Substitutions in a minibinder against a 4'-phosphopantetheinyl transferase

The target was the 4'-phosphopantetheinyl transferase from Thalassospira: MKKNAIIDVKTAFGGSVLWCWQRVDDLKGDRTEKRRQSSAQAWQMLGDLGHYIWPDIAGDGTYETVRQSSGQPGLIIDGVTHCASISHSRDLVAVAIAKDPDAMIGIDIEYRDPSRDIDALSRWLFDGDADGRDFYQGWCDYEAAFKATGETDPVMQSRATLIAIETMDGFSGALARLAA

The starting design was a 94-residue minibinder: MLKEFLEELKKQDLGITDEEYEKFKELMYRAQDKFENGEEVDYEGLVEEAEEHVGLIMFRVLVVKYAKFLHENGASKKLIKDVEEVLKALMYYN

Modelled complex:
Amino acid sequence: MKKNAIIDVKTAFGGSVLWCWQRVDDLKGDRTEKRRQSSAQAWQMLGDLGHYIWPDIAGDGTYETVRQSSGQPGLIIDGVTHCASISHSRDLVAVAIAKDPDAMIGIDIEYRDPSRDIDALSRWLFDGDADGRDFYQGWCDYEAAFKATGETDPVMQSRATLIAIETMDGFSGALARLAA
Amino acid sequence: MLKEFLEELKKQDLGITDEEYEKFKELMYRAQDKFENGEEVDYEGLVEEAEEHVGLIMFRVLVVKYAKFLHENGASKKLIKDVEEVLKALMYYN
Repeated sequence: MKKNAIIDVKTAFGGSVLWCWQRVDDLKGDRTEKRRQSSAQAWQMLGDLGHYIWPDIAGDGTYETVRQSSGQPGLIIDGVTHCASISHSRDLVAVAIAKDPDAMIGIDIEYRDPSRDIDALSRWLFDGDADGRDFYQGWCDYEAAFKATGETDPVMQSRATLIAIETMDGFSGALARLAA
Repeated sequence: MLKEFLEELKKQDLGITDEEYEKFKELMYRAQDKFENGEEVDYEGLVEEAEEHVGLIMFRVLVVKYAKFLHENGASKKLIKDVEEVLKALMYYN
């Protein structure tokens, strides 16, 4: 078992999606180096979460983390591909796996950077309809829905079910699921 | 239509710096050039440069709005699909 073993597995959508998050310790270097370190930890976490969900299969060669042809992460369990999703921001990494192989999912987490002026960006992104909508949560919702649906149009994205997720203080997050 | 979008972008008061604007322009023209020549885009390199010089949230928002601009202005299916591939890379290649 690794030093940073997966610990606090969370469920969503009636147990059909499992997800977890971790802090990335000792991020070093420039933005590119930090991104690569976070990405490596995300893929390790995805494998560990898969092992948690299917402990009898993982580790014997019937289990494999993959990047699907779409670009999305996936997990092959006994020859069946399950949609997975990865997000990282600053020192936070989150991953999710769909138990139903026909479902598509998206996870997004974002550090709420106080140094960037988001008011104009929010108005532009949401076409002036920013009332009651926090920019970071709205953006997390958009990214998660995009990952689950593959759609840029919010009307088409509405086919996915969204929830807000909590991780560390100072972060927003969302998890989306699109049933087959 | 990238030129037209960039002109509209310049009219917005978004807090984008001149350096961020020029890098977005550079990266999107580079991708467009690859698409027009049937060449593969280096998506990992594009994502790395976007994060380093613009910031990923800002860059992703700009590409989302460019895709919307293309839809609203009747761009070809190919151009829309090409820009959506850039967006997928920005979203999926973590």

The site centered on a hydrophobic surface formed by target L121, W124, L125, F135, Y136, W139, Y142 and F146, with the acidic target residues E110 and E143 alongside. The binder laid its fourth and fifth helices across this surface. Its first helix touched target W124, its third formed salt bridges with target R35 and R36, and its tail reached target R67 and H88. All structures and outcomes described here were computed from models of the interface, not measured.

The first step, R60G/K65M, was predicted to bind better than the starting design. Binder R60 had formed salt bridges with target E110 and E143, whereas glycine only grazed target W139. M65 stayed against target W124 but gave up the lysine's salt bridge to target D127. Elsewhere, binder V61 reached target F135, and binder A67 and H71 engaged target T152. Removing the long arginine may have let the helix settle differently, though neither substitution was tested alone. Both were carried forward as the running best.

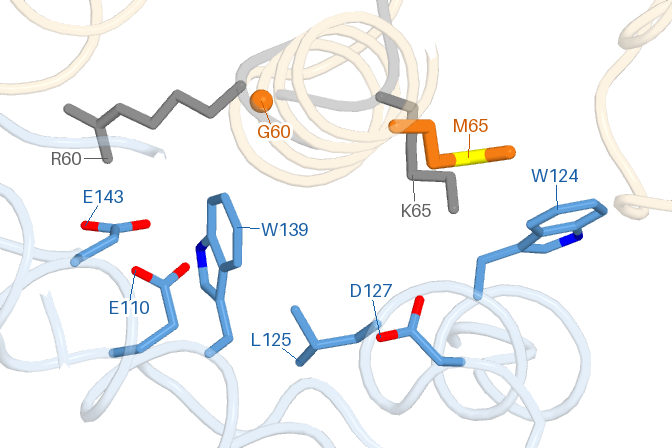
R60G and K65M near target E110, W124, D127, W139 and E143, with old side chains in gray, new ones in orange and target residues in blue. Each close-up shows one of several predicted models, with close polar atoms joined by dashes; the text counts only contacts that most of the models share.

Next came I57F/Y93D, which the calculation favored over the running best. F57 kept the isoleucine's contacts with target E110, F135 and W139 and added target R116 and Y136, plausibly because a ring filled this aromatic region more fully. Binder Y93 had by now only brushed target R35, while D93 formed a salt bridge with target R67 and a backbone hydrogen bond to target H88. Either substitution could have supplied the gain, and both joined the running best.

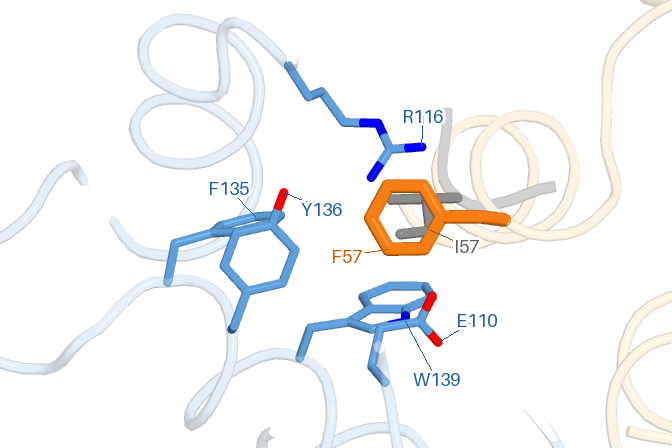
I57F among target E110, R116, F135, Y136 and W139.

D13L/V64F was predicted to bind worse. Binder position 13 lost only a faint contact with target A120. V64 had rested on target L125, W139 and Y142, and phenylalanine left the first of these while extending to target F146 and T152. Binder M91, D93 and N94 each lost a backbone hydrogen bond, suggesting that the larger ring disturbed the seating of the binder's C-terminal end. The pair was dropped.

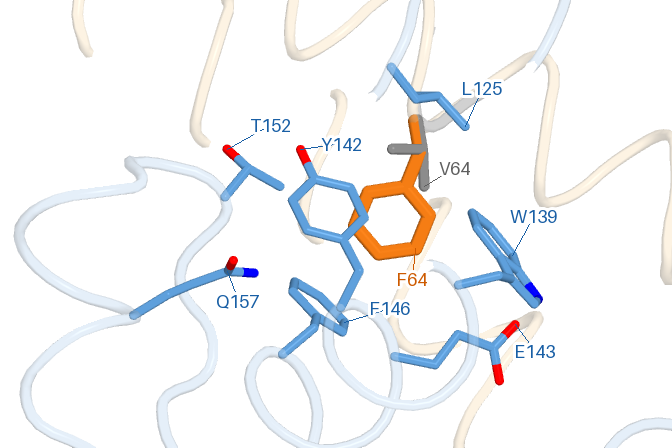
V64F beside target L125, W139, Y142, F146 and T152.

The step V61N/K68N was computed to be neutral. N61 preserved the valine's packing against target L121 and W139 and also met target L125. N68 retained only a trace of the lysine's contact with target L125 and none with target W124. A polar residue of similar size apparently fitted at binder position 61, but the running best was unchanged.

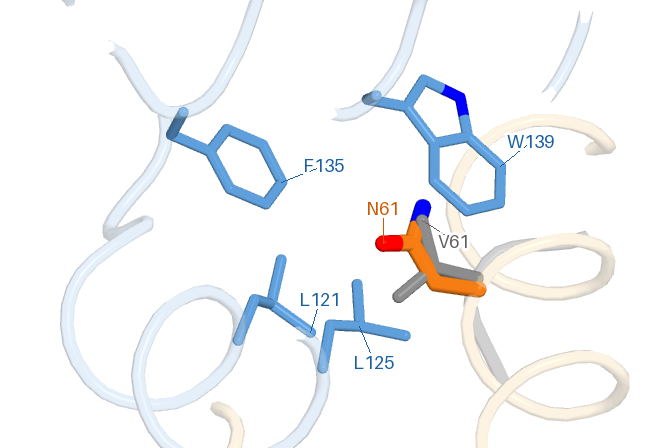
V61N with target L121, L125, F135 and W139.

With K68L/D93E, predicted binding stayed about the same. L68 kept target L125 and exchanged target W124 for P154. E93 maintained the salt bridge to target R67 and the backbone hydrogen bond to target H88, and its longer side chain also reached target W43. Either acid seemed to suit this position, and neither substitution was kept.

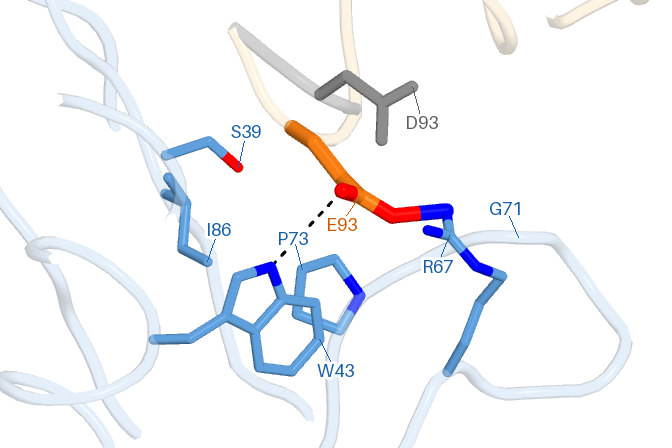
D93E near target W43, R67, P73 and I86.

E8D/E84L was disfavored by the calculation. Binder position 8 scarcely met target W124 with either acid. E84 had lain against target F146, E151 and T152 and hydrogen bonded to the last, whereas leucine contacted only target F146. Binder H71 also lost its hydrogen bond to the backbone of target D153. A bulky hydrophobic group may have fitted this polar loop poorly, although a contribution from E8D could not be excluded. The running best stood.

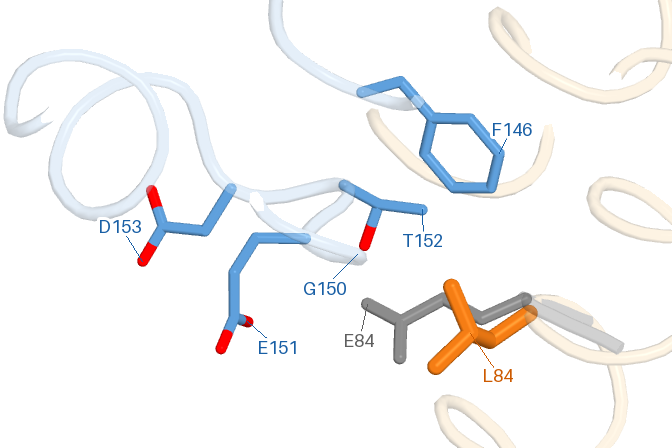
E84L beside target F146 and the target loop from G150 to D153.

For E84Q/N94Y, the calculation showed no clear preference. Q84 hydrogen bonded to target G150 and T152 without placing a negative charge near target E151. Y94 abandoned the asparagine's hydrogen bonds to target S87 and H88 for contacts with target R35 and G71, and binder D93 lost its salt bridge. Gains and losses may have cancelled, and the pair was set aside.

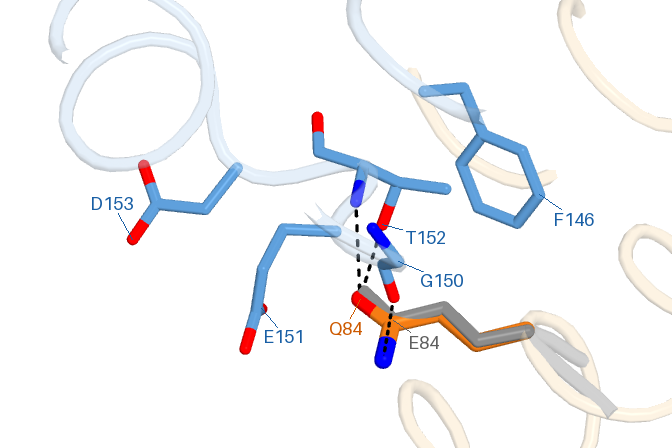
E84Q with target F146, G150, E151 and T152.

M65A/S76P was predicted to be neutral. Alanine still touched target W124 but lost the backbone hydrogen bond to it and the packing against target L125. Binder L9, L14 and L62 gained contact with that tryptophan, perhaps compensating. Binder position 76 had no lasting contact with the target in either form. Neither substitution was retained.

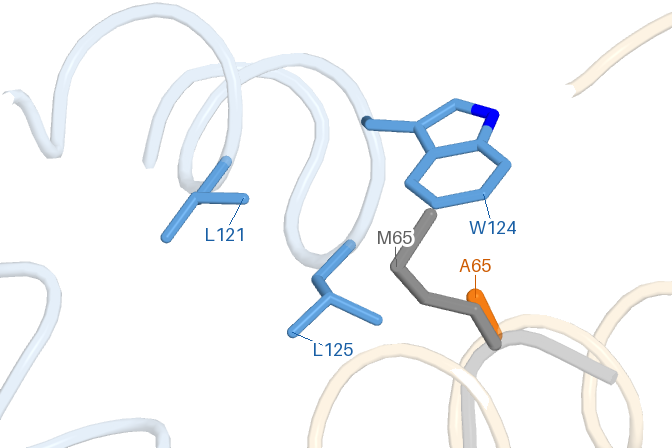
M65A next to target L121, W124 and L125.

The following step, D13P/F69Q, left predicted binding essentially unchanged. P13 remained at the fringe, skimming target D117 and A120. Q69 lost the phenylalanine's contact with target W124, while binder L9 and L14 again met that ring, which seemed able to accept several arrangements of partners. The running best remained in place.

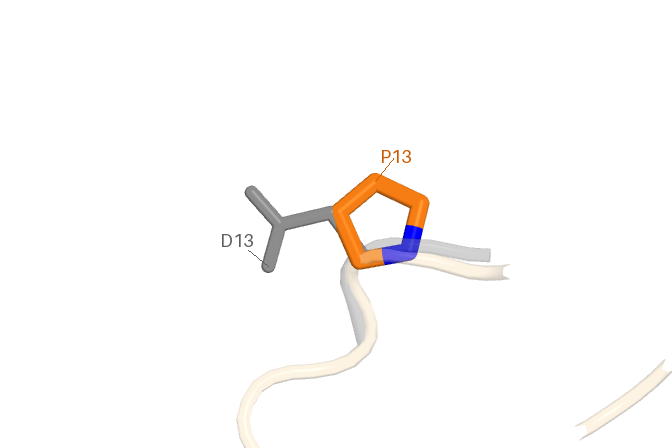
D13P on the binder, with no target residue close enough to be drawn.

K68Y/E84T was computed to be neither favorable nor unfavorable. Y68 left target W124 and spread over target L125, Y142 and P154. T84 still lay against target F146 and T152 but lacked the glutamate's hydrogen bonds. Those bonds may have mattered little, or the tyrosine may have offset their loss. The pair was not carried forward.

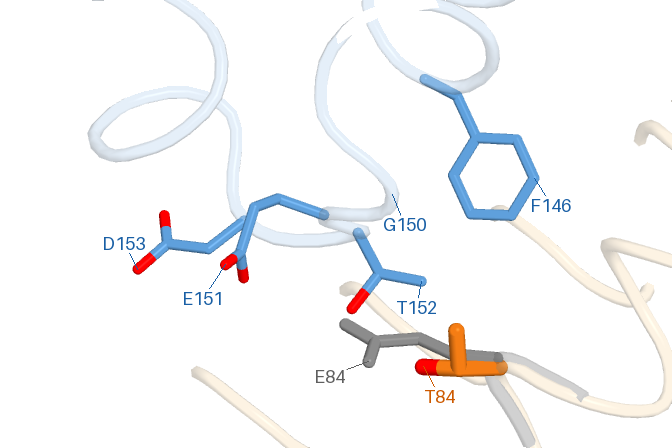
E84T near target F146, E151 and T152.

E8Q/E84A was predicted to bind about as well as the running best, which it did not replace. Q8, like the glutamate, hardly reached target W124. A84 made only glancing contact with target F146 and T152. Since alanine gave up the hydrogen bonds without evident cost, their loss alone was unlikely to explain the result for E8D/E84L.

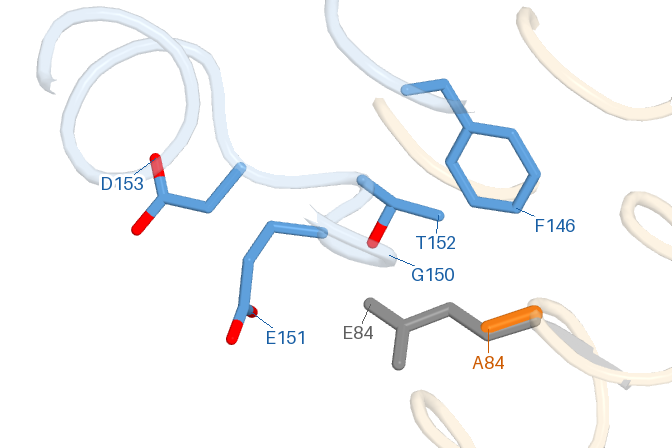
E84A alongside target F146, E151 and T152.

The calculation rated V64A/M65L as neutral. A64 held on to target W139 and Y142 but lost target L125, while L65 packed against target W124 and L125 much as methionine had. Binder K68 regained a salt bridge to target D127. Together with D13L/V64F, this suggested that binder position 64 tolerated shrinking more readily than enlargement. The running best was retained.

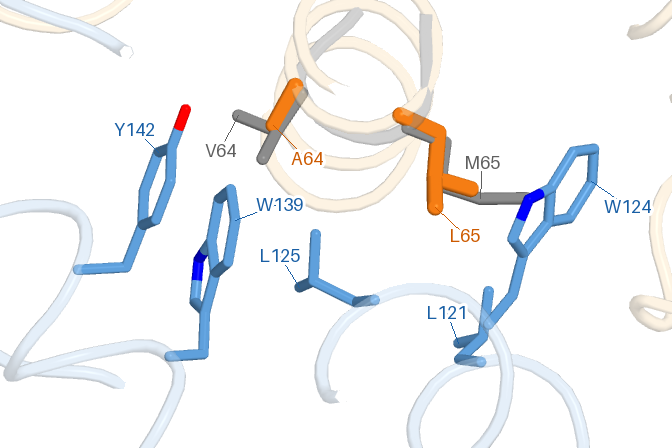
V64A and M65L against target L121, W124, L125, W139 and Y142.

E51N/Y92R made no appreciable difference to predicted binding. N51 lost the salt bridge to target R35 but added a hydrogen bond to the backbone of target R31. R92 gave up the tyrosine's packing against target G71, Q72 and K147 and sat near the like-charged target R67. The contacts did not readily explain why this went unpenalized. Neither substitution was adopted.

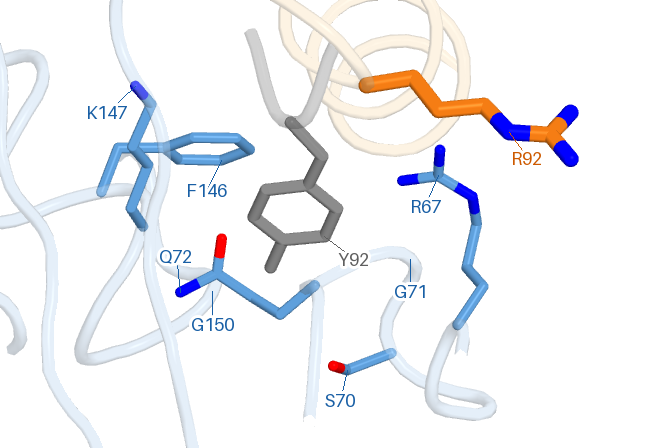
Y92R among target R67, G71, Q72 and K147.

F57Q/E84W was predicted to be strongly deleterious. Q57 hydrogen bonded to target E110 and the backbone of target Y111, but lost the packing against target R116, F135, Y136 and W139. W84 touched only target T152, and binder V61, M65 and A67 lost contacts along the fourth helix. Vacating the aromatic region was a plausible cause, although the bulky tryptophan may have shared responsibility. The pair was discarded.

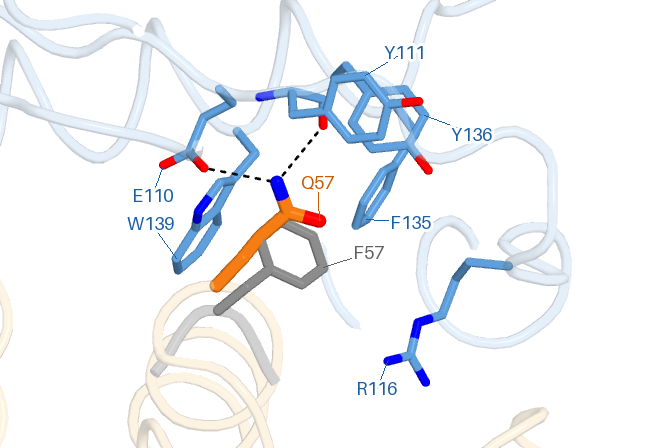
F57Q with target E110, Y111, R116, F135, Y136 and W139.

M65G/M91F came out level with the running best in the calculation. G65 only brushed target W124 and L125, while binder L9 and L14 picked up contact with the tryptophan. F91 reproduced the methionine's contacts with target W139, E143, F146 and K147, so either large hydrophobic side chain appeared to serve. The substitutions were not kept.

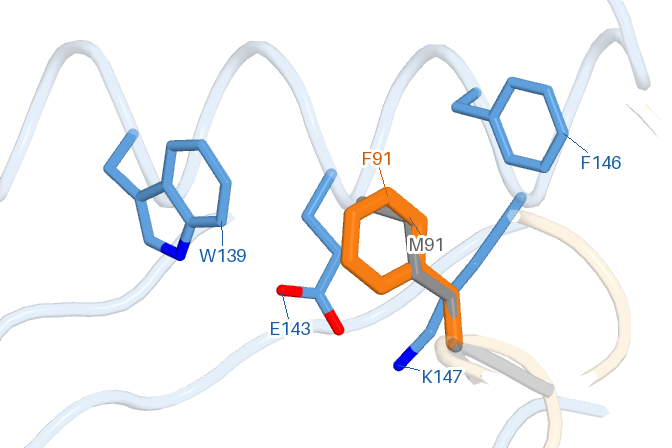
M91F against target W139, E143, F146 and K147.

The best design overall carried I57F/R60G/K65M/Y93D and was predicted to bind far better than the start, with a confidently modelled interface: MLKEFLEELKKQDLGITDEEYEKFKELMYRAQDKFENGEEVDYEGLVEEAEEHVGLFMFGVLVVMYAKFLHENGASKKLIKDVEEVLKALMYDN

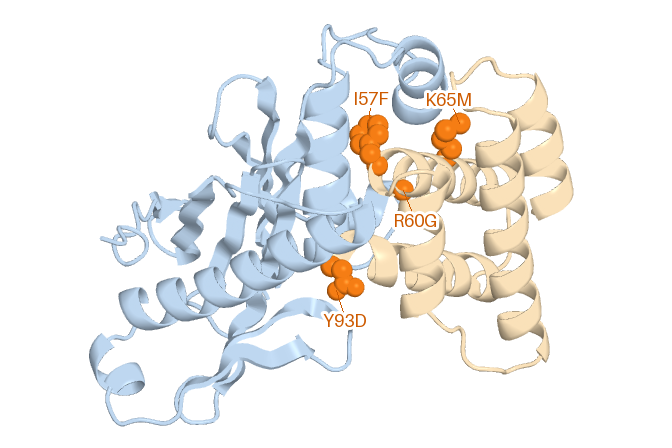
The final complex, with the target in pale blue, the binder in pale orange and side chains that differ from the start as orange spheres.

Against this target, the predictions favored a binder whose fourth and fifth helices covered the hydrophobic surface around target W139 and F146. On the binder, that meant an aromatic ring at 57, glycine rather than arginine at 60, compact side chains at 61 and 64, and a large hydrophobic residue at 91. An acid at binder position 93 paired with target R67. Methionine at 65 arrived in a favored pair, but leucine, alanine and glycine were tolerated there, and binder position 68 was similarly permissive.

The calculation disfavored designs with glutamine at binder position 57, phenylalanine at 64, or a bulky hydrophobic residue at 84, where small or polar side chains were accepted. Because every substitution was made with a partner, these single-position preferences remained inferences.